Biochemist: The target is the DNA-binding transcriptional regulator ModE from Desulfovibrionaceae, with this sequence: MLDARSTKNVCGKNNPTMRMHLWFETEGGVLFGLGRLQLLMSVEEHGSLKAAAEALGMSYRGAWGKIKTTEEALGRKLIERASNRRAGYHLTAFGKSIAQCYDKWYREVEAFALSKSHEFLPFPLDQYK

The starting minibinder is: MTREIYDLLVKLREKLRAGDLAGGREIAKFAMHQVHEGQAPEEEIRKMDAIANPDLTREQLLALVKRVIRESGF

Predicted structure:
């Protein structure tokens, strides 16, 4: 019988961890997932798509392409050119909103799944980071 | 391993060598997201999951990234 309780010490974790990877797809592939979320959050943090791409180690063209695929599928812009044209692209209000909505949705779904695991499964789970 | 992921790992290594552990972890997390969503071969998913482990010290992470880069054949 698995130990229903474990302690995490300085060196590591004792309980198994629950892992989830959720993303949305259309007929054309990935619409939105944790990768898109991370990219949008990086744009918000760094103030431009170019700086975001550099921080994440990806090409500008690749980052731009991923965002445009999502925009096309949703019919709404996620990035727009700043009023200062040298600043490049930043998040639209919709881009900020969808990132916040997805992040909150994901966190709530993950918390619910973890809660239900305690209800149905005979062993403890920790949240995967 | 794709060229895109290889380039992420190279940048990750540079961040770690410069002492930027937080920046390195951000790239590691991004690489993990990319291989999952891209449905990469299971071996590559396991490697990126290991690299994205938040419990690794900087030295452990750097050693692991170096090994994965070396094994990539690029």
């Amino acid at each position: 019988m698995l130990d229903a309780r474990s302690t995490k010490n300085v060196c590591g974790k004792n309980n198994p961890t629950m892992r989830m990877h959720l993303w949305f797809e259309t007929e054309g592939g990935v619409l939105f997932g944790l990768g898109r979320l991370q990219l949008l959050m990086s744009v918000e943090e760094h103030g431009s798509l170019k700086a975001a791409a550099e921080a994440l180690g990806m090409s500008y063209r690749g980052a731009w392409g991923k965002i445009k695929t999502t925009e096309e599928a949703l019919g709404r812009k996620l990035i727009e050119r700043a009023s200062n044209r040298r600043a490049g692209y930043h998040l639209t209000a919709f881009g900020k909103s969808i990132a916040q909505c997805y992040d909150k949705w994901y966190r709530e779904v993950e918390a619910f799944a973890l809660s239900k695991s305690h209800e149905f499964l005979p062993f403890p789970l920790d949240q995967y980071k | 391993m794709t060229r895109e992921i290889y380039d992420l790992l190279v940048k990750l290594r540079e961040k770690l060598r410069a002492g930027d552990l937080a920046g390195g972890r951000e790239i590691a997390k991004f690489a993990m997201h990319q291989v999952h969503e891209g449905q990469a071969p299971e071996e590559e998913i396991r490697k990126m999951d290991a690299i994205a482990n938040p419990d690794l010290t900087r030295e452990q992470l750097l050693a692991l990234v170096k090994r994965v880069i070396r094994e990539s054949g690029f």

Structural biologist: All the structures and outcomes here are computational predictions, judged at the interface rather than measured.

Biochemist: What happens in the first step, F to Q at position 30, in the binder's second helix?

Structural biologist: It comes out far behind the starting design, our initial reference. Binder F30 rests against target G35, Q38, L56 and M58, with a backbone hydrogen bond to Q38. With glutamine, the binder cannot be placed reliably, which suggests that the large nonpolar ring helps anchor it.

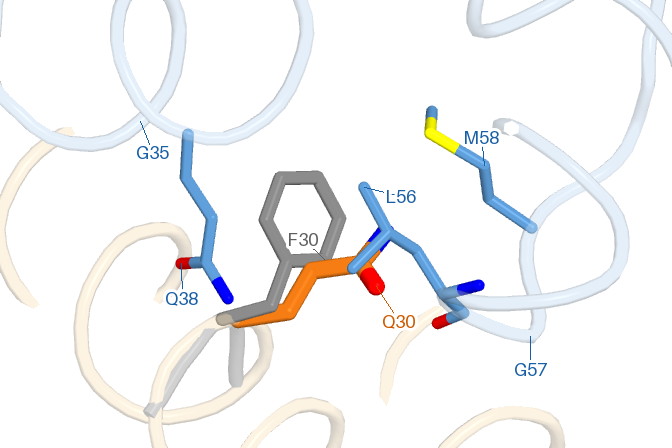
F to Q at position 30, overlaid on the reference pose near target G35, Q38, L56 and M58, with the old side chain gray, the new one orange and target residues blue. In every panel, a dashed line is a polar contact in that particular model; only those that persist from model to model count as bonds in the text.

Biochemist: What about E to M at position 26, on the same helix?

Structural biologist: That falls behind in the prediction. Methionine keeps the backbone hydrogen bond to target Q38, but loses glutamate's side-chain bond to it and its packing against target Q38 and L56. The missing polar bond probably matters more than the packing gained elsewhere.

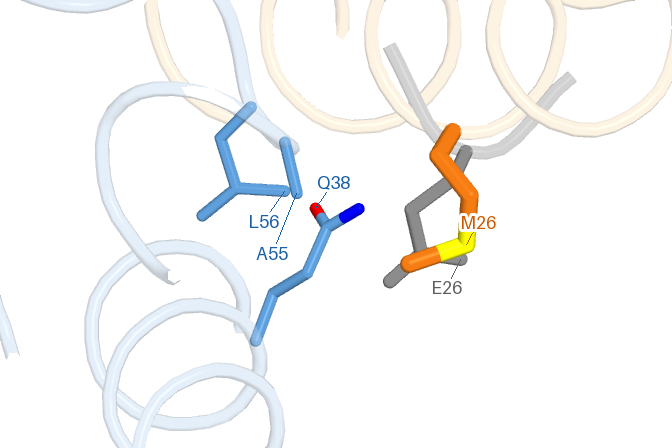
E to M at position 26, beside target Q38, A55 and L56.

Biochemist: And I to V at position 27 together with F to S at position 30?

Structural biologist: The pair comes out behind. Binder V27 still meets target L56 and adds G57. Binder S30 touches target L56 and hydrogen-bonds to its backbone, but gives up the ring's contacts with G35, Q38 and M58. Serine may be too small for that surface, though neither mutation is tested alone.

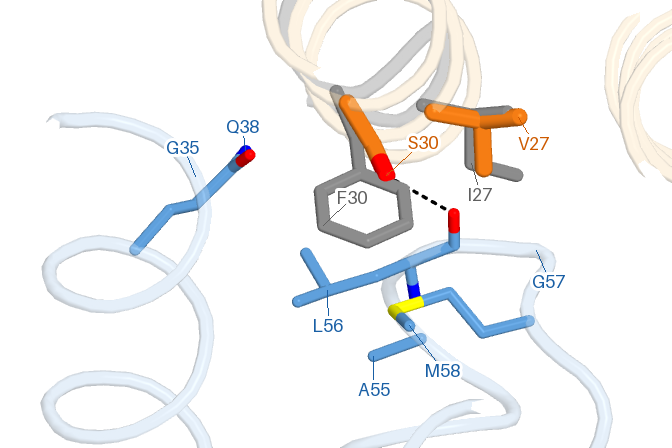
I to V at position 27 and F to S at position 30, with target G35, Q38, L56, G57 and M58.

Biochemist: How about Q to F at position 39, in a loop, with D to R at position 49, in the third helix?

Structural biologist: This also lands behind the reference. Binder F39 gains packing against target W23, but position 49 trades a salt bridge with target R19 for two positive charges side by side. Repulsion is a plausible cause, although the two effects cannot be separated.

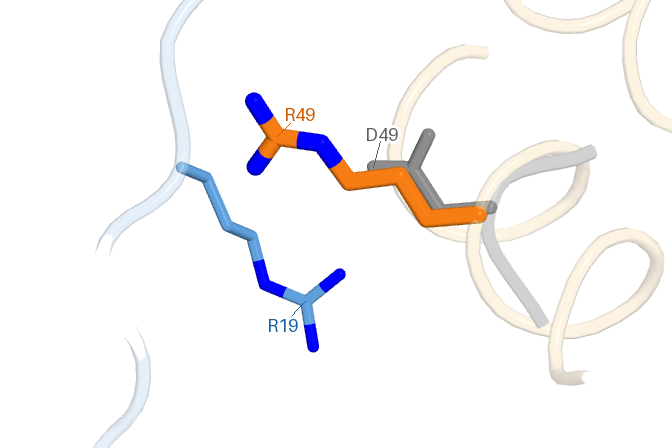
D to R at position 49, next to target R19.

Biochemist: What comes of H to Q at position 36 plus E to L at position 37?

Structural biologist: The prediction puts them far behind, with no dependable binding arrangement. In the reference, binder H36 lies against target H21, while binder E37 touches target W23 and hydrogen-bonds to the backbone of L34 and G35. Leucine's side chain cannot make those bonds, but either second-helix mutation could contribute.

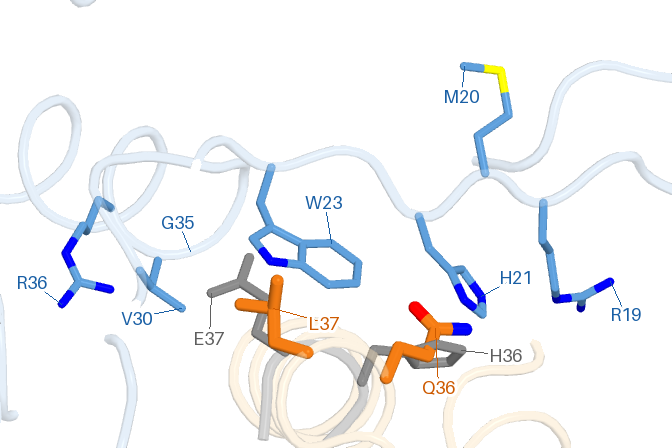
H to Q at position 36 and E to L at position 37, near target H21, W23 and G35.

Biochemist: How does E to N at position 26 fare?

Structural biologist: It comes out ahead and becomes the reference. Asparagine keeps both hydrogen bonds to target Q38 while shedding glutamate's packing. Binder I27 gains contact with target G57, and binder Q39 with target W23, but that happens with methionine too. The comparison points to a short, neutral hydrogen-bonding partner suiting target Q38.

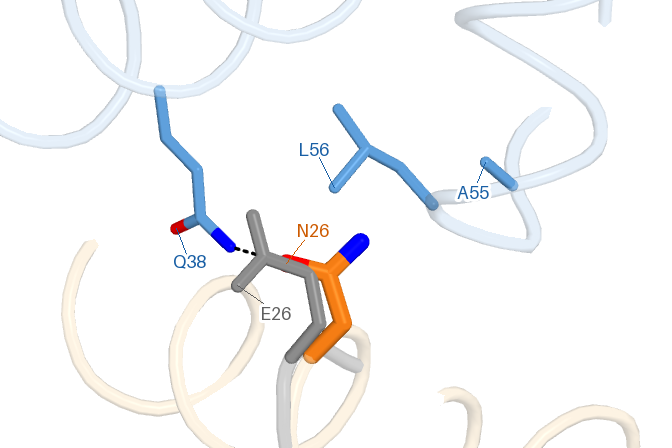
E to N at position 26, with target Q38, A55 and L56.

Biochemist: With that carried forward, what of M to R at position 32 and Q to E at position 34?

Structural biologist: Together they move ahead, and both join the reference. On the second helix, position 32 shifts its packing from target H21 to Y128, while position 34 turns a hydrogen bond with target K66 into a salt bridge. Binder H33 and E37 also pick up target H21. Pairing opposite charges may help, but the credit belongs to the two mutations jointly.

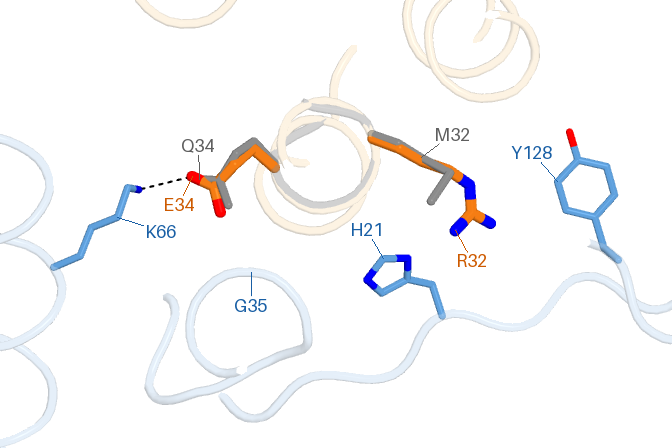
M to R at position 32 and Q to E at position 34, among target H21, K66 and Y128.

Biochemist: What does F to Y at position 30 do?

Structural biologist: It comes out about level, so phenylalanine stays. Tyrosine retains target G35, Q38 and M58 and exchanges L56 for K66, while binder N26 loses its side-chain bond to target Q38. Keeping an aromatic ring seems to preserve most of what this position contributes.

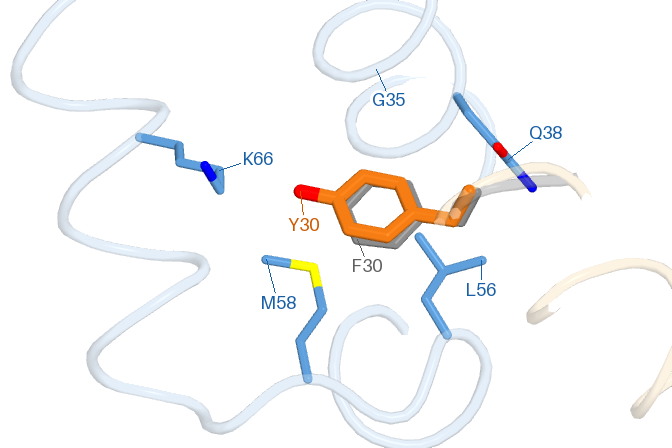
F to Y at position 30, against target G35, Q38, L56, M58 and K66.

Biochemist: And E to R at position 37?

Structural biologist: That drops far behind. Arginine still touches target W23, but glutamate's hydrogen bonds to target H21 and the L34 and G35 backbone disappear. Its positive charge also sits near target R36 and K66. A long, positive side chain appears poorly suited to these surroundings.

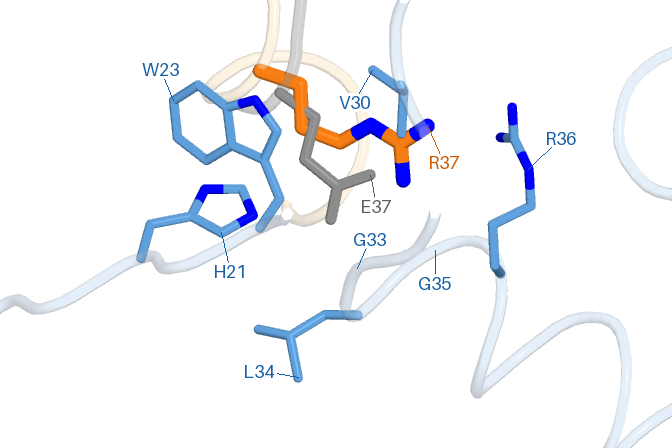
E to R at position 37, near target H21, W23, L34, G35 and R36.

Biochemist: What about P to R at position 54, in a binder loop?

Structural biologist: The prediction is essentially unchanged, and proline remains. Proline sits against target K129, whereas arginine only grazes it, so that packing probably contributes little.

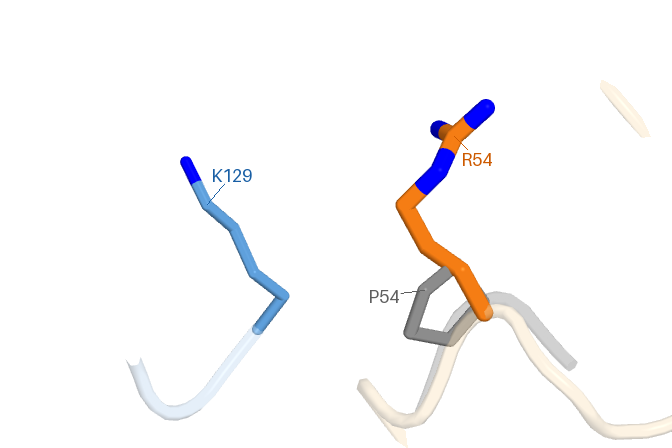
P to R at position 54, beside target K129.

Biochemist: Suppose the step is K to H at position 11 with E to W at position 37?

Structural biologist: It comes out far behind, and the binder's placement becomes uncertain. In the reference, K11 on the binder's first helix contacts target G57. Tryptophan at 37 is bulky and lacks the carboxylate that bonds to the target backbone, making it a suspect, but this step does not isolate it.

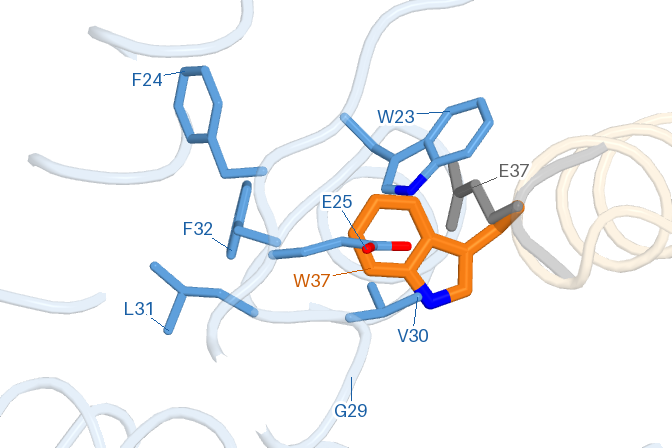
E to W at position 37, superimposed on the reference pose near target W23, E25, V30 and F32.

Biochemist: How does L to I at position 8, in the first helix, compare?

Structural biologist: Isoleucine comes out ahead in the prediction and is carried forward. Both side chains lie against target G57 and M58, so the contacts do not explain the gain. Branching closer to the backbone might improve the fit, but that is conjecture.

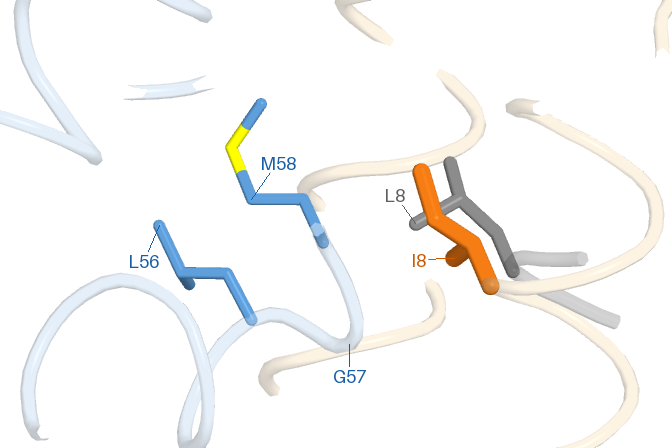
L to I at position 8, with target L56, G57 and M58.

Biochemist: And Q to H at position 39?

Structural biologist: It is roughly a tie, so the reference keeps glutamine. This loop position gives up packing against target W23 and gains a hydrogen bond to target E25, apparently an even trade.

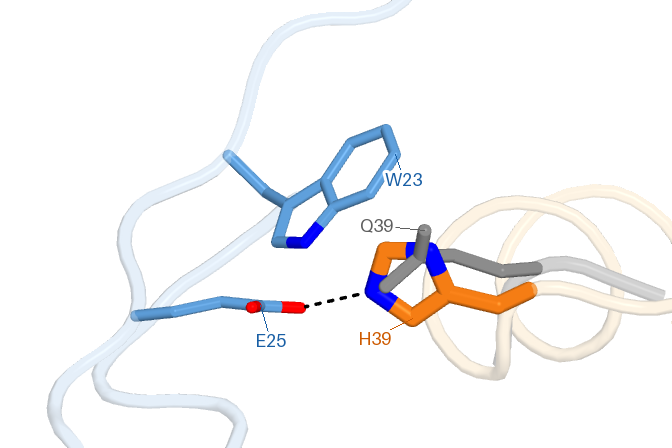
Q to H at position 39, near target W23 and E25.

Biochemist: What follows from H to M at position 33 with P to D at position 54?

Structural biologist: That design falls far behind. Binder H33, on the second helix, touches target L34 and G35 and hydrogen-bonds to Q38. Methionine touches target H21 and L34, without that bond. In the loop, binder D54 finds no lasting partner, and binder D55 loses its salt bridge to target K129. Either site, or both, could be responsible.

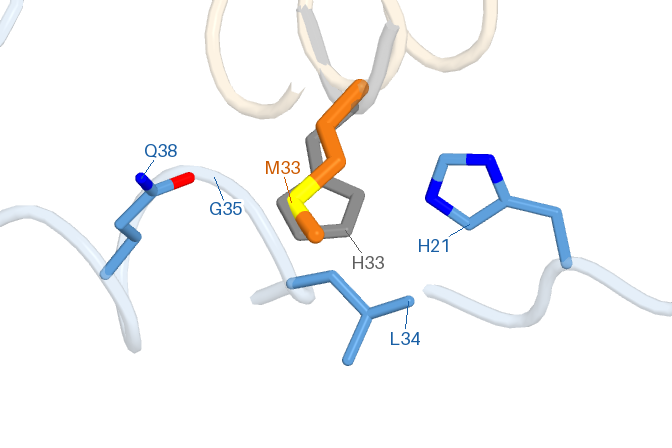
H to M at position 33, among target H21, L34, G35 and Q38.

Biochemist: What about I to M at position 8?

Structural biologist: The two run about even, and isoleucine stays. Methionine keeps target G57 but loses M58, which suggests that this particular contact is dispensable.

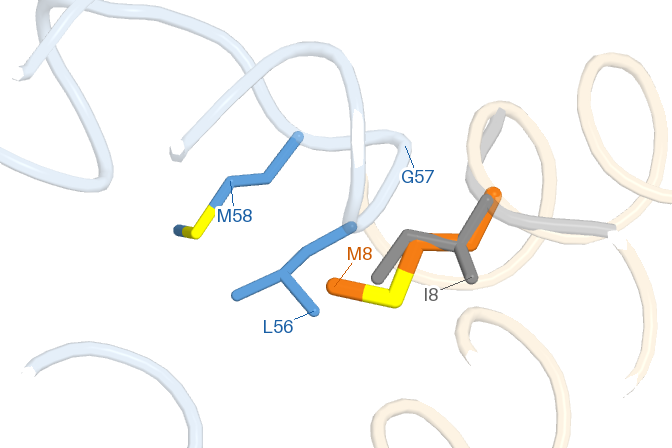
I to M at position 8, beside target L56, G57 and M58.

Biochemist: How do E to P at position 37 and D to Y at position 49 fare together?

Structural biologist: They come out about level with the reference, and neither is kept. Binder P37 nestles against target H21 and W23 without glutamate's bonds to the target backbone. Binder Y49 replaces the salt bridge to target R19 with packing and retains target Y128. New contacts from binder H33 to target H21 and binder H36 to target W23 may compensate. So glutamate at 37 is replaceable, at least in this combination.

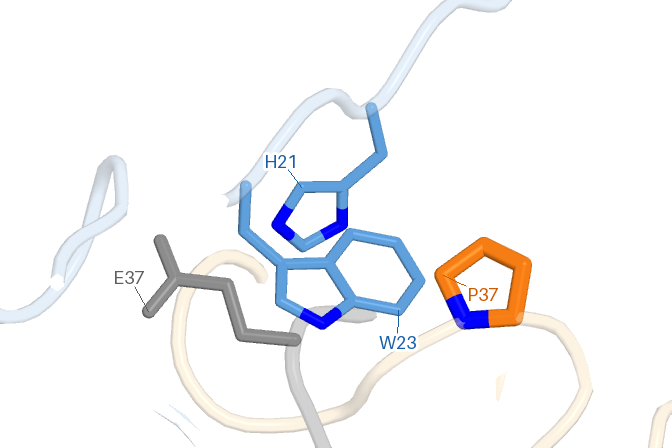
E to P at position 37 near target H21 and W23, with the earlier binder overlaid on the new pose.

Biochemist: And K to M at position 29 with F to N at position 30?

Structural biologist: The prediction places them behind. Position 29 touches target Q38 either way. Binder N30 keeps target L56 and M58 and bonds to the L56 backbone, but stops packing against G35 and Q38. Binder E4 also loses its salt bridge to target K66. Removing the ring again looks costly, though position 29 may play a part.

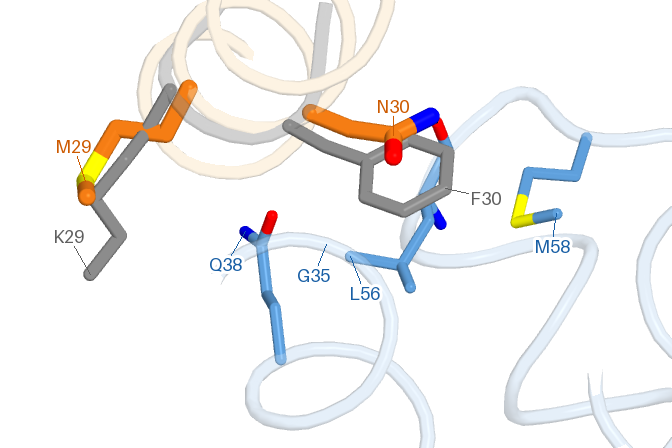
K to M at position 29 and F to N at position 30, with target G35, Q38, L56 and M58.

Biochemist: What happens with D to Y at position 7 and I to T at position 27?

Structural biologist: They come out behind. Position 7, in the first helix, only brushes target G57 before and after. Threonine at 27 loses most of isoleucine's contact with target L56. That lost hydrophobic packing is the likelier cause, and a new hydrogen bond from binder K15 to the target A55 backbone apparently does not offset it.

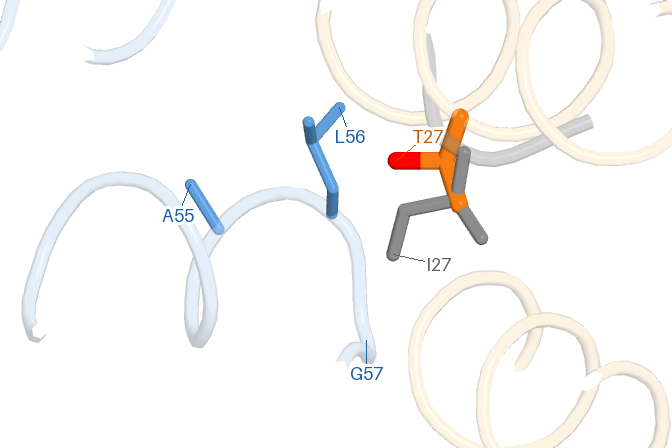
I to T at position 27, near target A55, L56 and G57.

Biochemist: Which design is best overall?

Structural biologist: The one carrying L to I at position 8, E to N at position 26, M to R at position 32 and Q to E at position 34. It comes out far ahead of the start, with a confidently predicted interface. Its sequence is: MTREIYDILVKLREKLRAGDLAGGRNIAKFARHEVHEGQAPEEEIRKMDAIANPDLTREQLLALVKRVIRESGF

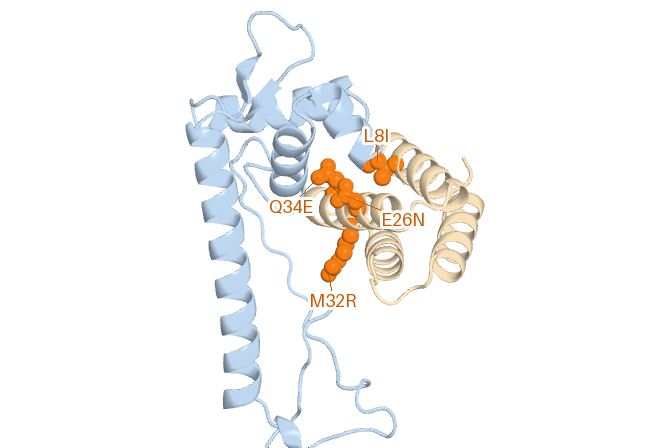
The whole final complex, with the target pale blue, the binder pale orange and side chains that differ from the start as orange spheres.

Biochemist: So what does this target want from a binder?

Structural biologist: The predictions favor an interface centered on the binder's second helix. An aromatic ring at 30 covers target G35, Q38 and M58, supported by isoleucine at 27 against target L56 and isoleucine or methionine at 8 against target G57. Asparagine at 26 and histidine at 33 supply hydrogen bonds to target Q38. Glutamate at 37 bonds to the target backbone at L34 and G35, although proline is tolerated there alongside tyrosine at 49.

Around that core, the favored design meets positive charges with acids: binder E4 and E34 with target K66, binder D49 with target R19, and binder D55 with target K129. Binder R32 lies against target H21 and Y128.

The predictions argue most directly against glutamine at 30, arginine at 37 and methionine at 26. Paired mutations also caution against small polar residues at 30, leucine or tryptophan at 37, threonine at 27, methionine at 33, and a positive charge at 49 facing target R19.